User: The target is the oxaloacetate decarboxylase alpha chain.

Target sequence: MSNKVETLGPVIGAFLKYEATPLTRVAATAAKGTKAGTFVDAPLRDGKKLLALTDEDGGKVLVQPHNCVIDLSLVKAADVNAAASTGGNLEGLKKDGDPYGIVYQGTPQA

Starting minibinder: GMSIEEFIQEMRTFLHNMRNNQLEALRELRQQLRDATDERERRALQRAIDELNRSADSQIEGARRFFAEEFAEFLAEQQ

Folding the sequences together gives this model.
């Protein structure tokens, strides 16, 4: 019988529905206590935000900057609206992701 | 819910941009390699660059398969 616990997979899989390759994942600087499913600043994104796939550990969270599909069903709508670089809404967030191949799907939580 | 037209547009946008995004990811990794001074980090970055180049076509095939499966599922839900 296996006693192994697969904690990282379930958390990442809650938000990351698909990715072309894990090789493009990046560790981004995040404040202590940052939770998976919130948006963080990331390098080389011209001020646009990325969704944290993990809780903060050692000042870092994991993000996927390229070619992925993100499920927003466990993400707060207020966080989506605040993260959008324009429009203050889901449409603006989707536009932010398009040049990088980041597709946002699902209905955020009210 | 998402309409059929919205799904198709998301799929087309993703696949249309995918090669350019692979090139941008390589550019970003090469920039990180240029700036890195830690030898362990430099080796990891070089390995990632090499594997990204090696896997570029299989990534596109994987994405095409993913979206084909998603589209079929989406169409079944419309019936």
């Amino acid at each position: 019988m296996s006693n192994k616990v697969e904690t990282l997979g379930p958390v990442i899989g809650a938000f990351l529905k698909y990715e072309a390759t894990p090789l493009t994942r990046v560790a981004a600087t995040a404040a202590k206590g940052t939770k998976a499913g919130t948006f963080v600043d990331a390098p080389l994104r011209d001020g646009k935000k990325l969704l944290a796939l993990t809780d903060e550990d050692g000042g870092k969270v994991l993000v996927q900057p390229h070619n992925c599909v993100i499920d927003l069903s466990l993400v707060k709508a207020a966080d989506v609206n605040a993260a959008a670089s324009t429009g203050g809404n889901l449409e603006g967030l989707k536009k932010d992701g398009d040049p990088y191949g980041i597709v946002y799907q699902g209905t955020p939580q009210a | 819910g998402m309409s059929i037209e919205e799904f198709i547009q998301e799929m087309r946008t993703f696949l249309h941009n995918m090669r350019n995004n692979q090139l941008e990811a390589l550019r970003e990794l090469r920039q990180q390699l240029r700036d890195a001074t830690d030898e362990r980090e430099r080796r990891a970055l070089q390995r990632a660059i090499d594997e990204l180049n090696r896997s570029a076509d299989s990534q596109i095939e994987g994405a095409r398969r993913f979206f084909a499966e998603e589209f079929a599922e989406f169409l079944a839900e419309q019936q």

Every structure and outcome here is computed rather than measured, and each effect comes from comparing modelled interfaces.

The first design is F14Y/E28D, both in binder helix 1. Phe14 rests against the target's Asn67, Cys68, Gly101 and Val103. Glu28 touches target Leu44, forms a salt bridge with Arg45 and hydrogen-bonds to His66. How does this compare with the starting baseline?

Advisor: It is predicted to underperform. Tyr14 gains a hydrogen bond to the target's Asn67 backbone but loses Cys68, while Asp28 keeps the same partners. The added hydroxyl or the shorter acid may fit less comfortably, but the contacts don't settle which. The baseline stays.

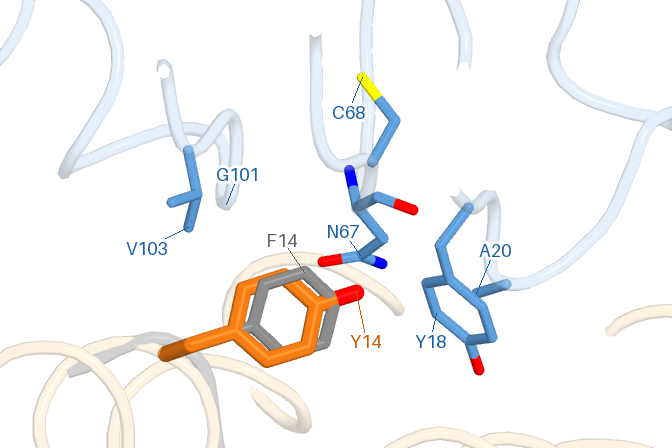
F14Y, with the old side chain in gray, the new one in orange and target residues, including Asn67, Cys68 and Val103, in blue. Only one of the repeated predictions is pictured each time, with dashes for its possible hydrogen bonds; the text goes by what most predictions agree on, which may be fewer bonds.

User: In Q22Y/F66V, binder Gln22 only grazes target Asn67, while Phe66, in helix 2, lies against target Tyr18 and Val69. Upgrade or downgrade?

Advisor: A large predicted downgrade. The model cannot place this binder reliably, so there are no new contacts to read. Valine may be too small to replace the ring, though Tyr22 could also contribute.

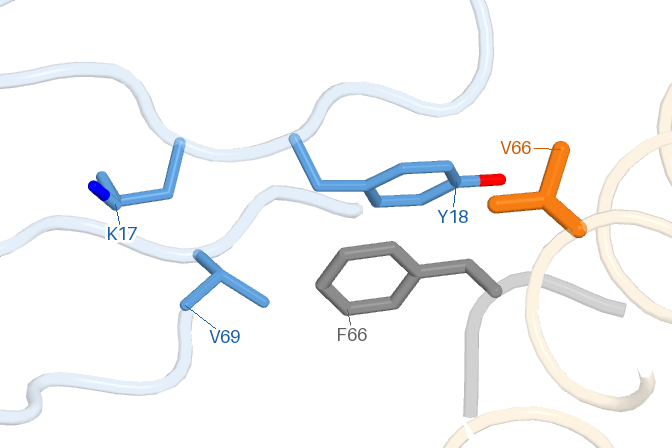
F66V beside target Lys17, Tyr18 and Val69.

User: Binder Leu52, in helix 2, touches the target's Thr24. What does L52F do to affinity?

Advisor: It raises predicted affinity. Phe52 reaches both Thr21 and Thr24 of the target, and its broader ring probably covers their methyl groups better. Binder Asn21 also trades a hydrogen bond to the target's Pro99 backbone for one to Asn67. L52F joins the baseline.

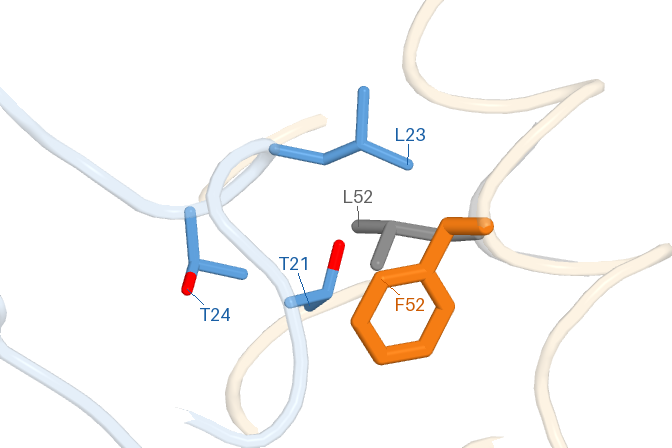
L52F with target Thr21, Leu23 and Thr24.

User: Binder Phe66 now contacts Lys17, Tyr18 and Val69 on the target's strands. Would F66L make the complex more or less stable?

Advisor: Much less stable, in the prediction. Leu66 keeps only Tyr18, and a new hydrogen bond from binder Glu70 to target Gln105 doesn't compensate. Being hydrophobic is apparently not enough, as this patch seems to need the reach and flat face of phenylalanine.

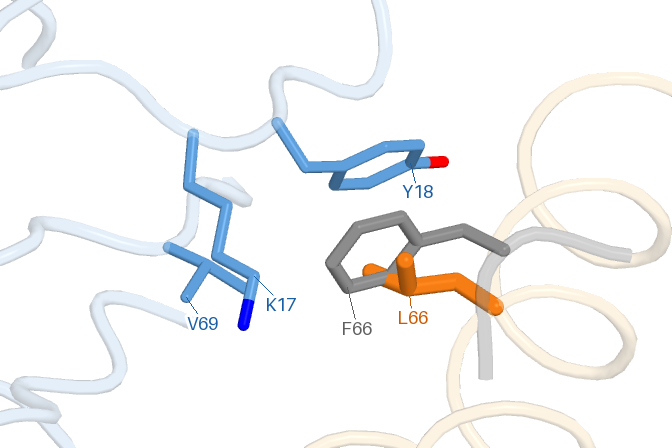
F66L against target Lys17, Tyr18 and Val69.

User: Binder Glu24, in helix 1, leans on the target's His66. Is E24Q a gain, a loss or neutral?

Advisor: Neutral, as modelled. Gln24 touches the same histidine, although binder Glu28 loses some packing against it. The amide is about the size of the acid, so the charge here seems to matter little. The baseline keeps Glu24.

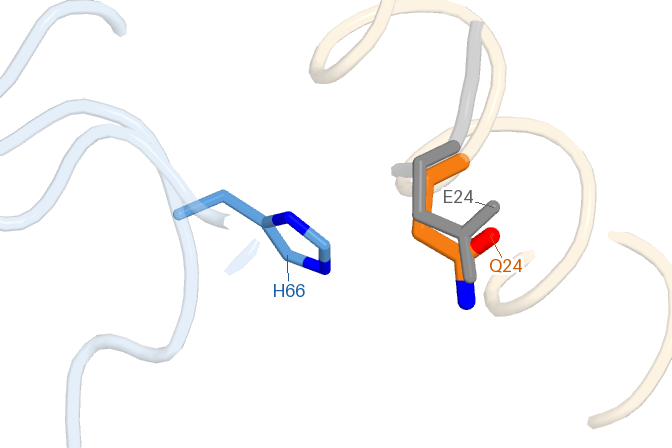
E24Q next to target His66.

User: Its neighbor, binder Ala25, also sits against target His66. How does A25E measure up to the baseline?

Advisor: It is expected to fall far short. Glu25 hydrogen-bonds to target His66 and touches Thr24, but binder Glu28 loses its packing with His66 and Phe52 loses target Thr21. A long, charged side chain probably crowds a spot suited to a methyl group, at a cost the extra hydrogen bond cannot repay.

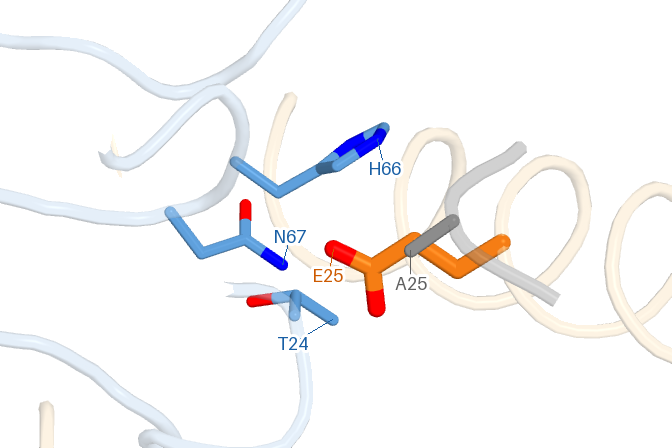
A25E among target Thr24, His66 and Asn67.

User: Binder Glu28 touches target Leu44, pairs with Arg45 and hydrogen-bonds to His66. Is E28K an upgrade or a downgrade?

Advisor: A predicted downgrade. Lys28 merely brushes the target's Pro43 and His66, with the salt bridge and hydrogen bond gone. Placing a positive charge near Arg45 likely turns attraction into repulsion.

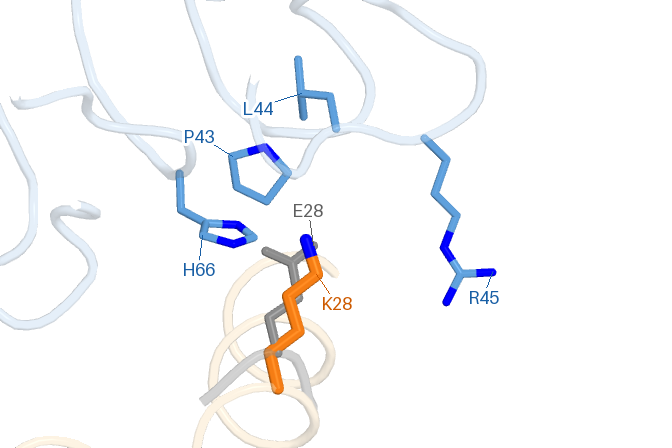
E28K near target Pro43, Leu44, Arg45 and His66.

User: Back at binder Glu24, which touches target His66, how does E24T affect affinity?

Advisor: Computed affinity goes up. The binder's new threonine contacts target Tyr100 instead of His66, while binder Asn21 loses its hydrogen bond to target Asn67. Since glutamine made little difference, the benefit probably comes from a short, branched shape meeting the tyrosine rather than from removing the charge. E24T is carried forward alongside L52F.

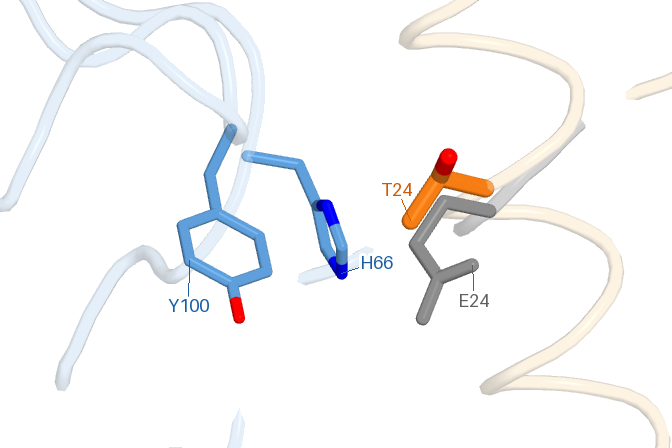
E24T with target His66 and Tyr100.

User: Binder Glu28 still engages target Leu44, Arg45 and His66. Is the complex more or less stable with E28L?

Advisor: It is predicted to be far less stable. Leu28 keeps the contact with Leu44 but cannot form the salt bridge or the hydrogen bond. Together with the lysine result, this suggests that the carboxylate is what these target loops favor.

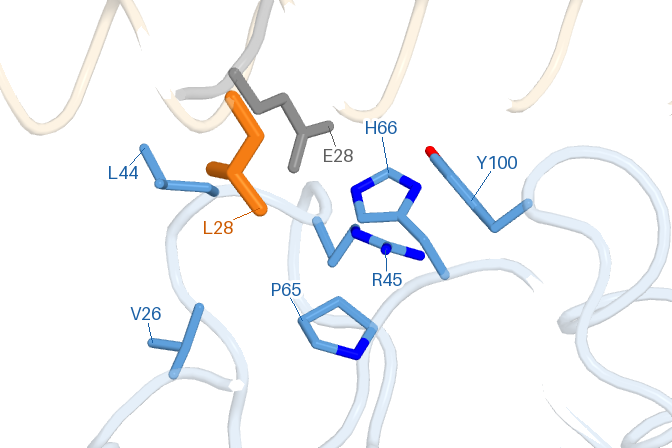
E28L surrounded by target residues including Leu44, Arg45 and His66.

User: Ala36, in the loop between the binder's helices, has no consistent contact with the target. Would you label A36S a gain, a loss or neutral?

Advisor: The prediction is neutral. Ser36 stays clear of the target too, so its hydroxyl has no partner there. The baseline is unchanged.

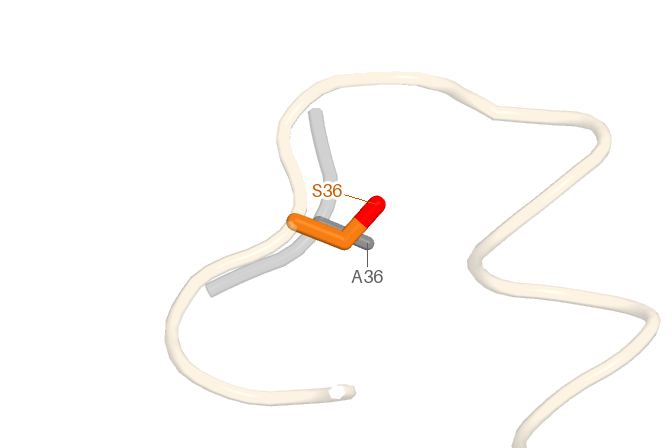
A36S, with no target residue near enough to be drawn.

User: Take F14L/F66I. Binder Phe14 contacts target Tyr18, Asn67, Gly101 and Val103, and Phe66 contacts Lys17, Tyr18 and Val69. How does the pair compare with the baseline?

Advisor: It is modelled as weaker. Leu14 retains only Val103, and Ile66 only Tyr18. Binder Met18 picks up target Asn67 and Cys68, while binder Glu10 loses Val103 and Gln105. Ile66 sheds the same partners as Leu66 did, which makes it a plausible cause, but the two substitutions cannot be separated here.

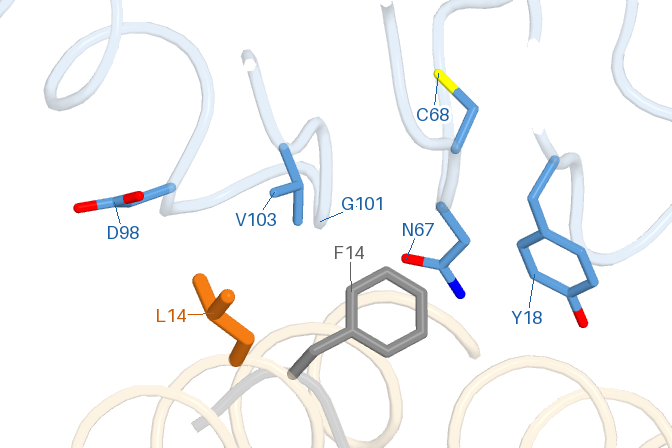
F14L with target residues including Tyr18, Asn67, Gly101 and Val103.

User: Binder Ala44, in helix 2, makes no lasting contact with the target. Is A44L a step up or down?

Advisor: Neither, as the model shows a sideways move. Leu44 of the binder also fails to engage the target, and extra hydrophobic surface presumably adds little without something to cover. Alanine stays.

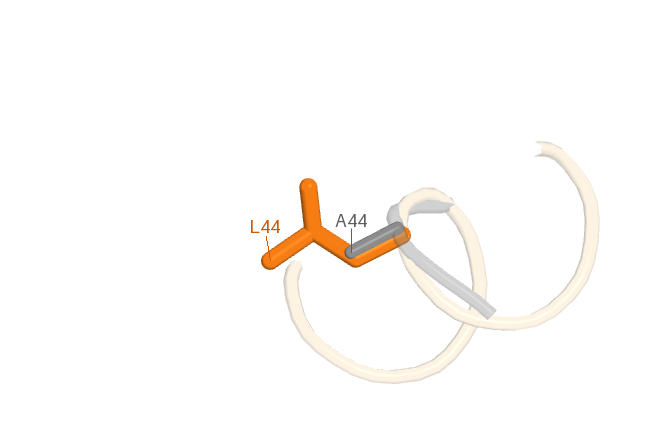
A44L, with no target residue close enough to show.

User: In E10A/F14Q, binder Glu10, in helix 1, touches target Val103 and hydrogen-bonds to Gln105. Phe14 meets target Tyr18, Asn67, Gly101 and Val103. What happens to affinity?

Advisor: It is predicted to rise. Ala10 has no consistent contact and Gln14 touches only Val103, but binder Met18 now nestles against target Asn67 and Cys68, with a backbone hydrogen bond to Asn67. Removing the ring may let methionine settle in. However, Met18 gained the same contacts in F14L/F66I, so they do not guarantee improvement. Neither substitution can take the credit alone, and both enter the baseline.

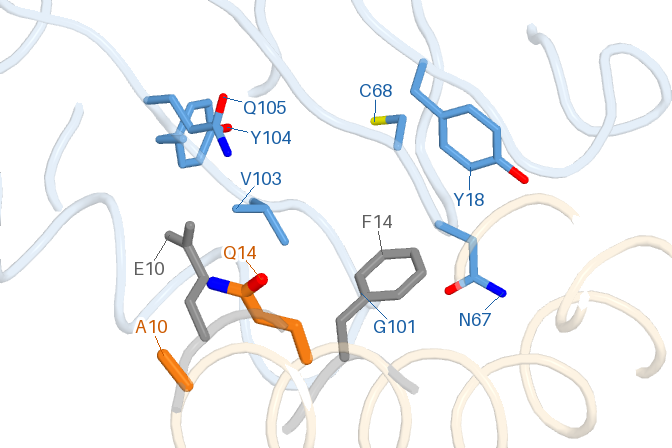
F14Q and E10A with target residues including Asn67, Cys68, Val103 and Gln105.

User: Consider M18L/Q59W. Binder Met18 has that bond to target Asn67 and also touches Cys68 and Gly101. Gln59, in helix 2, has a backbone hydrogen bond with target Tyr18 and lies against Ala20 and Thr21. More or less stable?

Advisor: Far less stable by prediction, with no dependable placement of the binder. Tryptophan may be too bulky for the target loop, or branched leucine may fit poorly where flexible methionine sat. Without a reliable structure, both remain guesses.

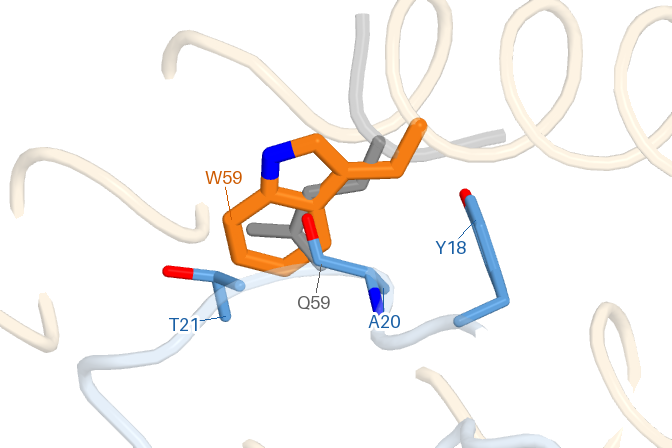
Q59W beside target Tyr18, Ala20 and Thr21.

User: On the current baseline, binder Glu28 keeps its contacts with target Leu44, Arg45 and His66. Is E28K a gain, a loss or neutral in this setting?

Advisor: A large predicted loss. Lys28 forms a hydrogen bond to the target's Pro43 backbone but gives up all of glutamate's partners. The charge reversal is unfavorable in both backgrounds, which supports the importance of pairing with Arg45.

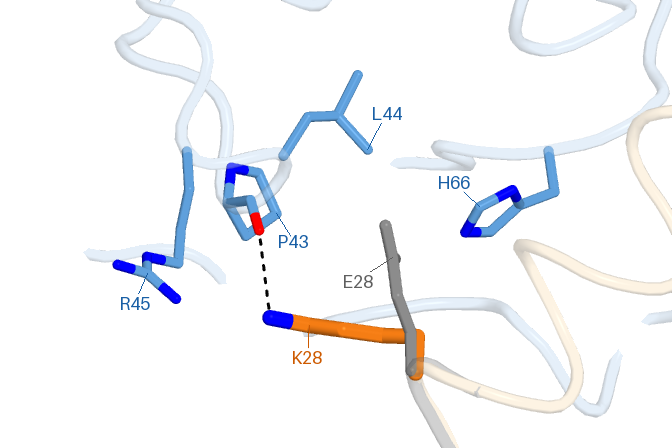
E28K with target Pro43, Leu44, Arg45 and His66.

User: Binder Phe52 covers target Thr21 and Thr24. How does F52L, restoring the original residue, fare against the baseline?

Advisor: It is expected to do worse. Leu52 touches target Leu23 and Thr24 but no longer reaches Thr21. This mirrors the earlier result and suggests that the ring's wider coverage still helps after the other substitutions. Phe52 stays.

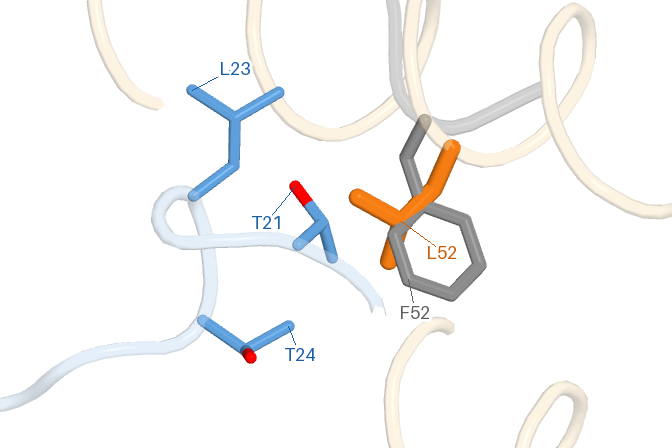
F52L next to target Thr21, Leu23 and Thr24.

User: In M18L/F66W, binder Met18 starts against target Asn67, Cys68 and Gly101, and Phe66 against Lys17, Tyr18 and Val69. Upgrade or downgrade?

Advisor: A steep downgrade in the model. Leu18 keeps only a touch on Asn67, without the backbone hydrogen bond, and Trp66 holds Tyr18 and Val69 but loses Lys17. Binder Asn21 also loses its hydrogen bonds to target His66 and the Tyr100 backbone, along with its packing against Asn67. Either substitution could be shifting the binder out of its close fit.

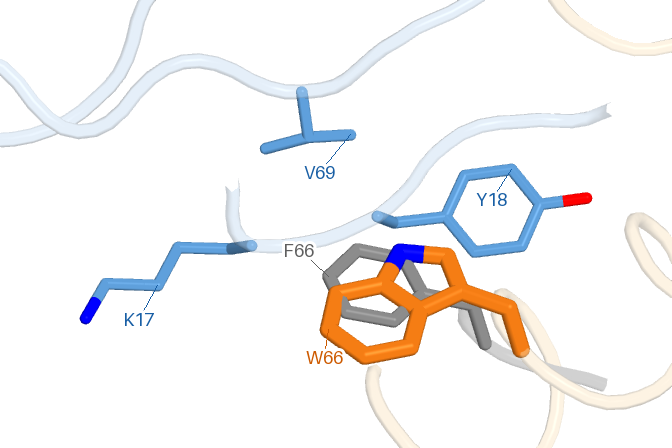
F66W against target Lys17, Tyr18 and Val69.

User: Which design comes out best overall?

Advisor: The one carrying E10A/F14Q/E24T/L52F. It is predicted to bind far better than the start, and its interface is modelled with confidence.

Final sequence: GMSIEEFIQAMRTQLHNMRNNQLTALRELRQQLRDATDERERRALQRAIDEFNRSADSQIEGARRFFAEEFAEFLAEQQ

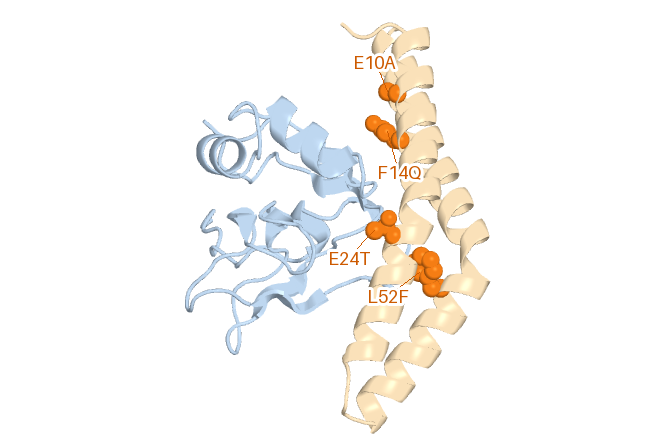
The whole final complex, with the target in pale blue, the binder in pale orange and the side chains that differ from the start as orange spheres.

User: What does this target want from a binder?

Advisor: In binder helix 1, the predictions favor glutamate at 28, facing target Arg45 and His66, and a small alanine at 25 against that histidine. They prefer threonine at 24 to the longer glutamate or glutamine. Ala10 and Gln14 are favored as a pair, with Met18 lying against target Asn67, Cys68 and Gly101. Binder Asn21 hydrogen-bonds to target His66, Asn67 and Tyr100, though it is never varied.

In helix 2, they favor phenylalanine at 52, over target Thr21 and Thr24, and at 66, over Lys17, Tyr18 and Val69. Binder Gln59 and Ala63 hold target Tyr18 through backbone hydrogen bonds, and Glu70 pairs with Lys17, but none of these is tested alone.

The predictions argue against lysine or leucine at binder position 28, glutamate at 25 and leucine at 52 or 66. Every other replacement for Phe66, and leucine at 18, also appears in a weaker design, although always beside another substitution. Changes away from the interface, at 36 and 44, bring no predicted benefit.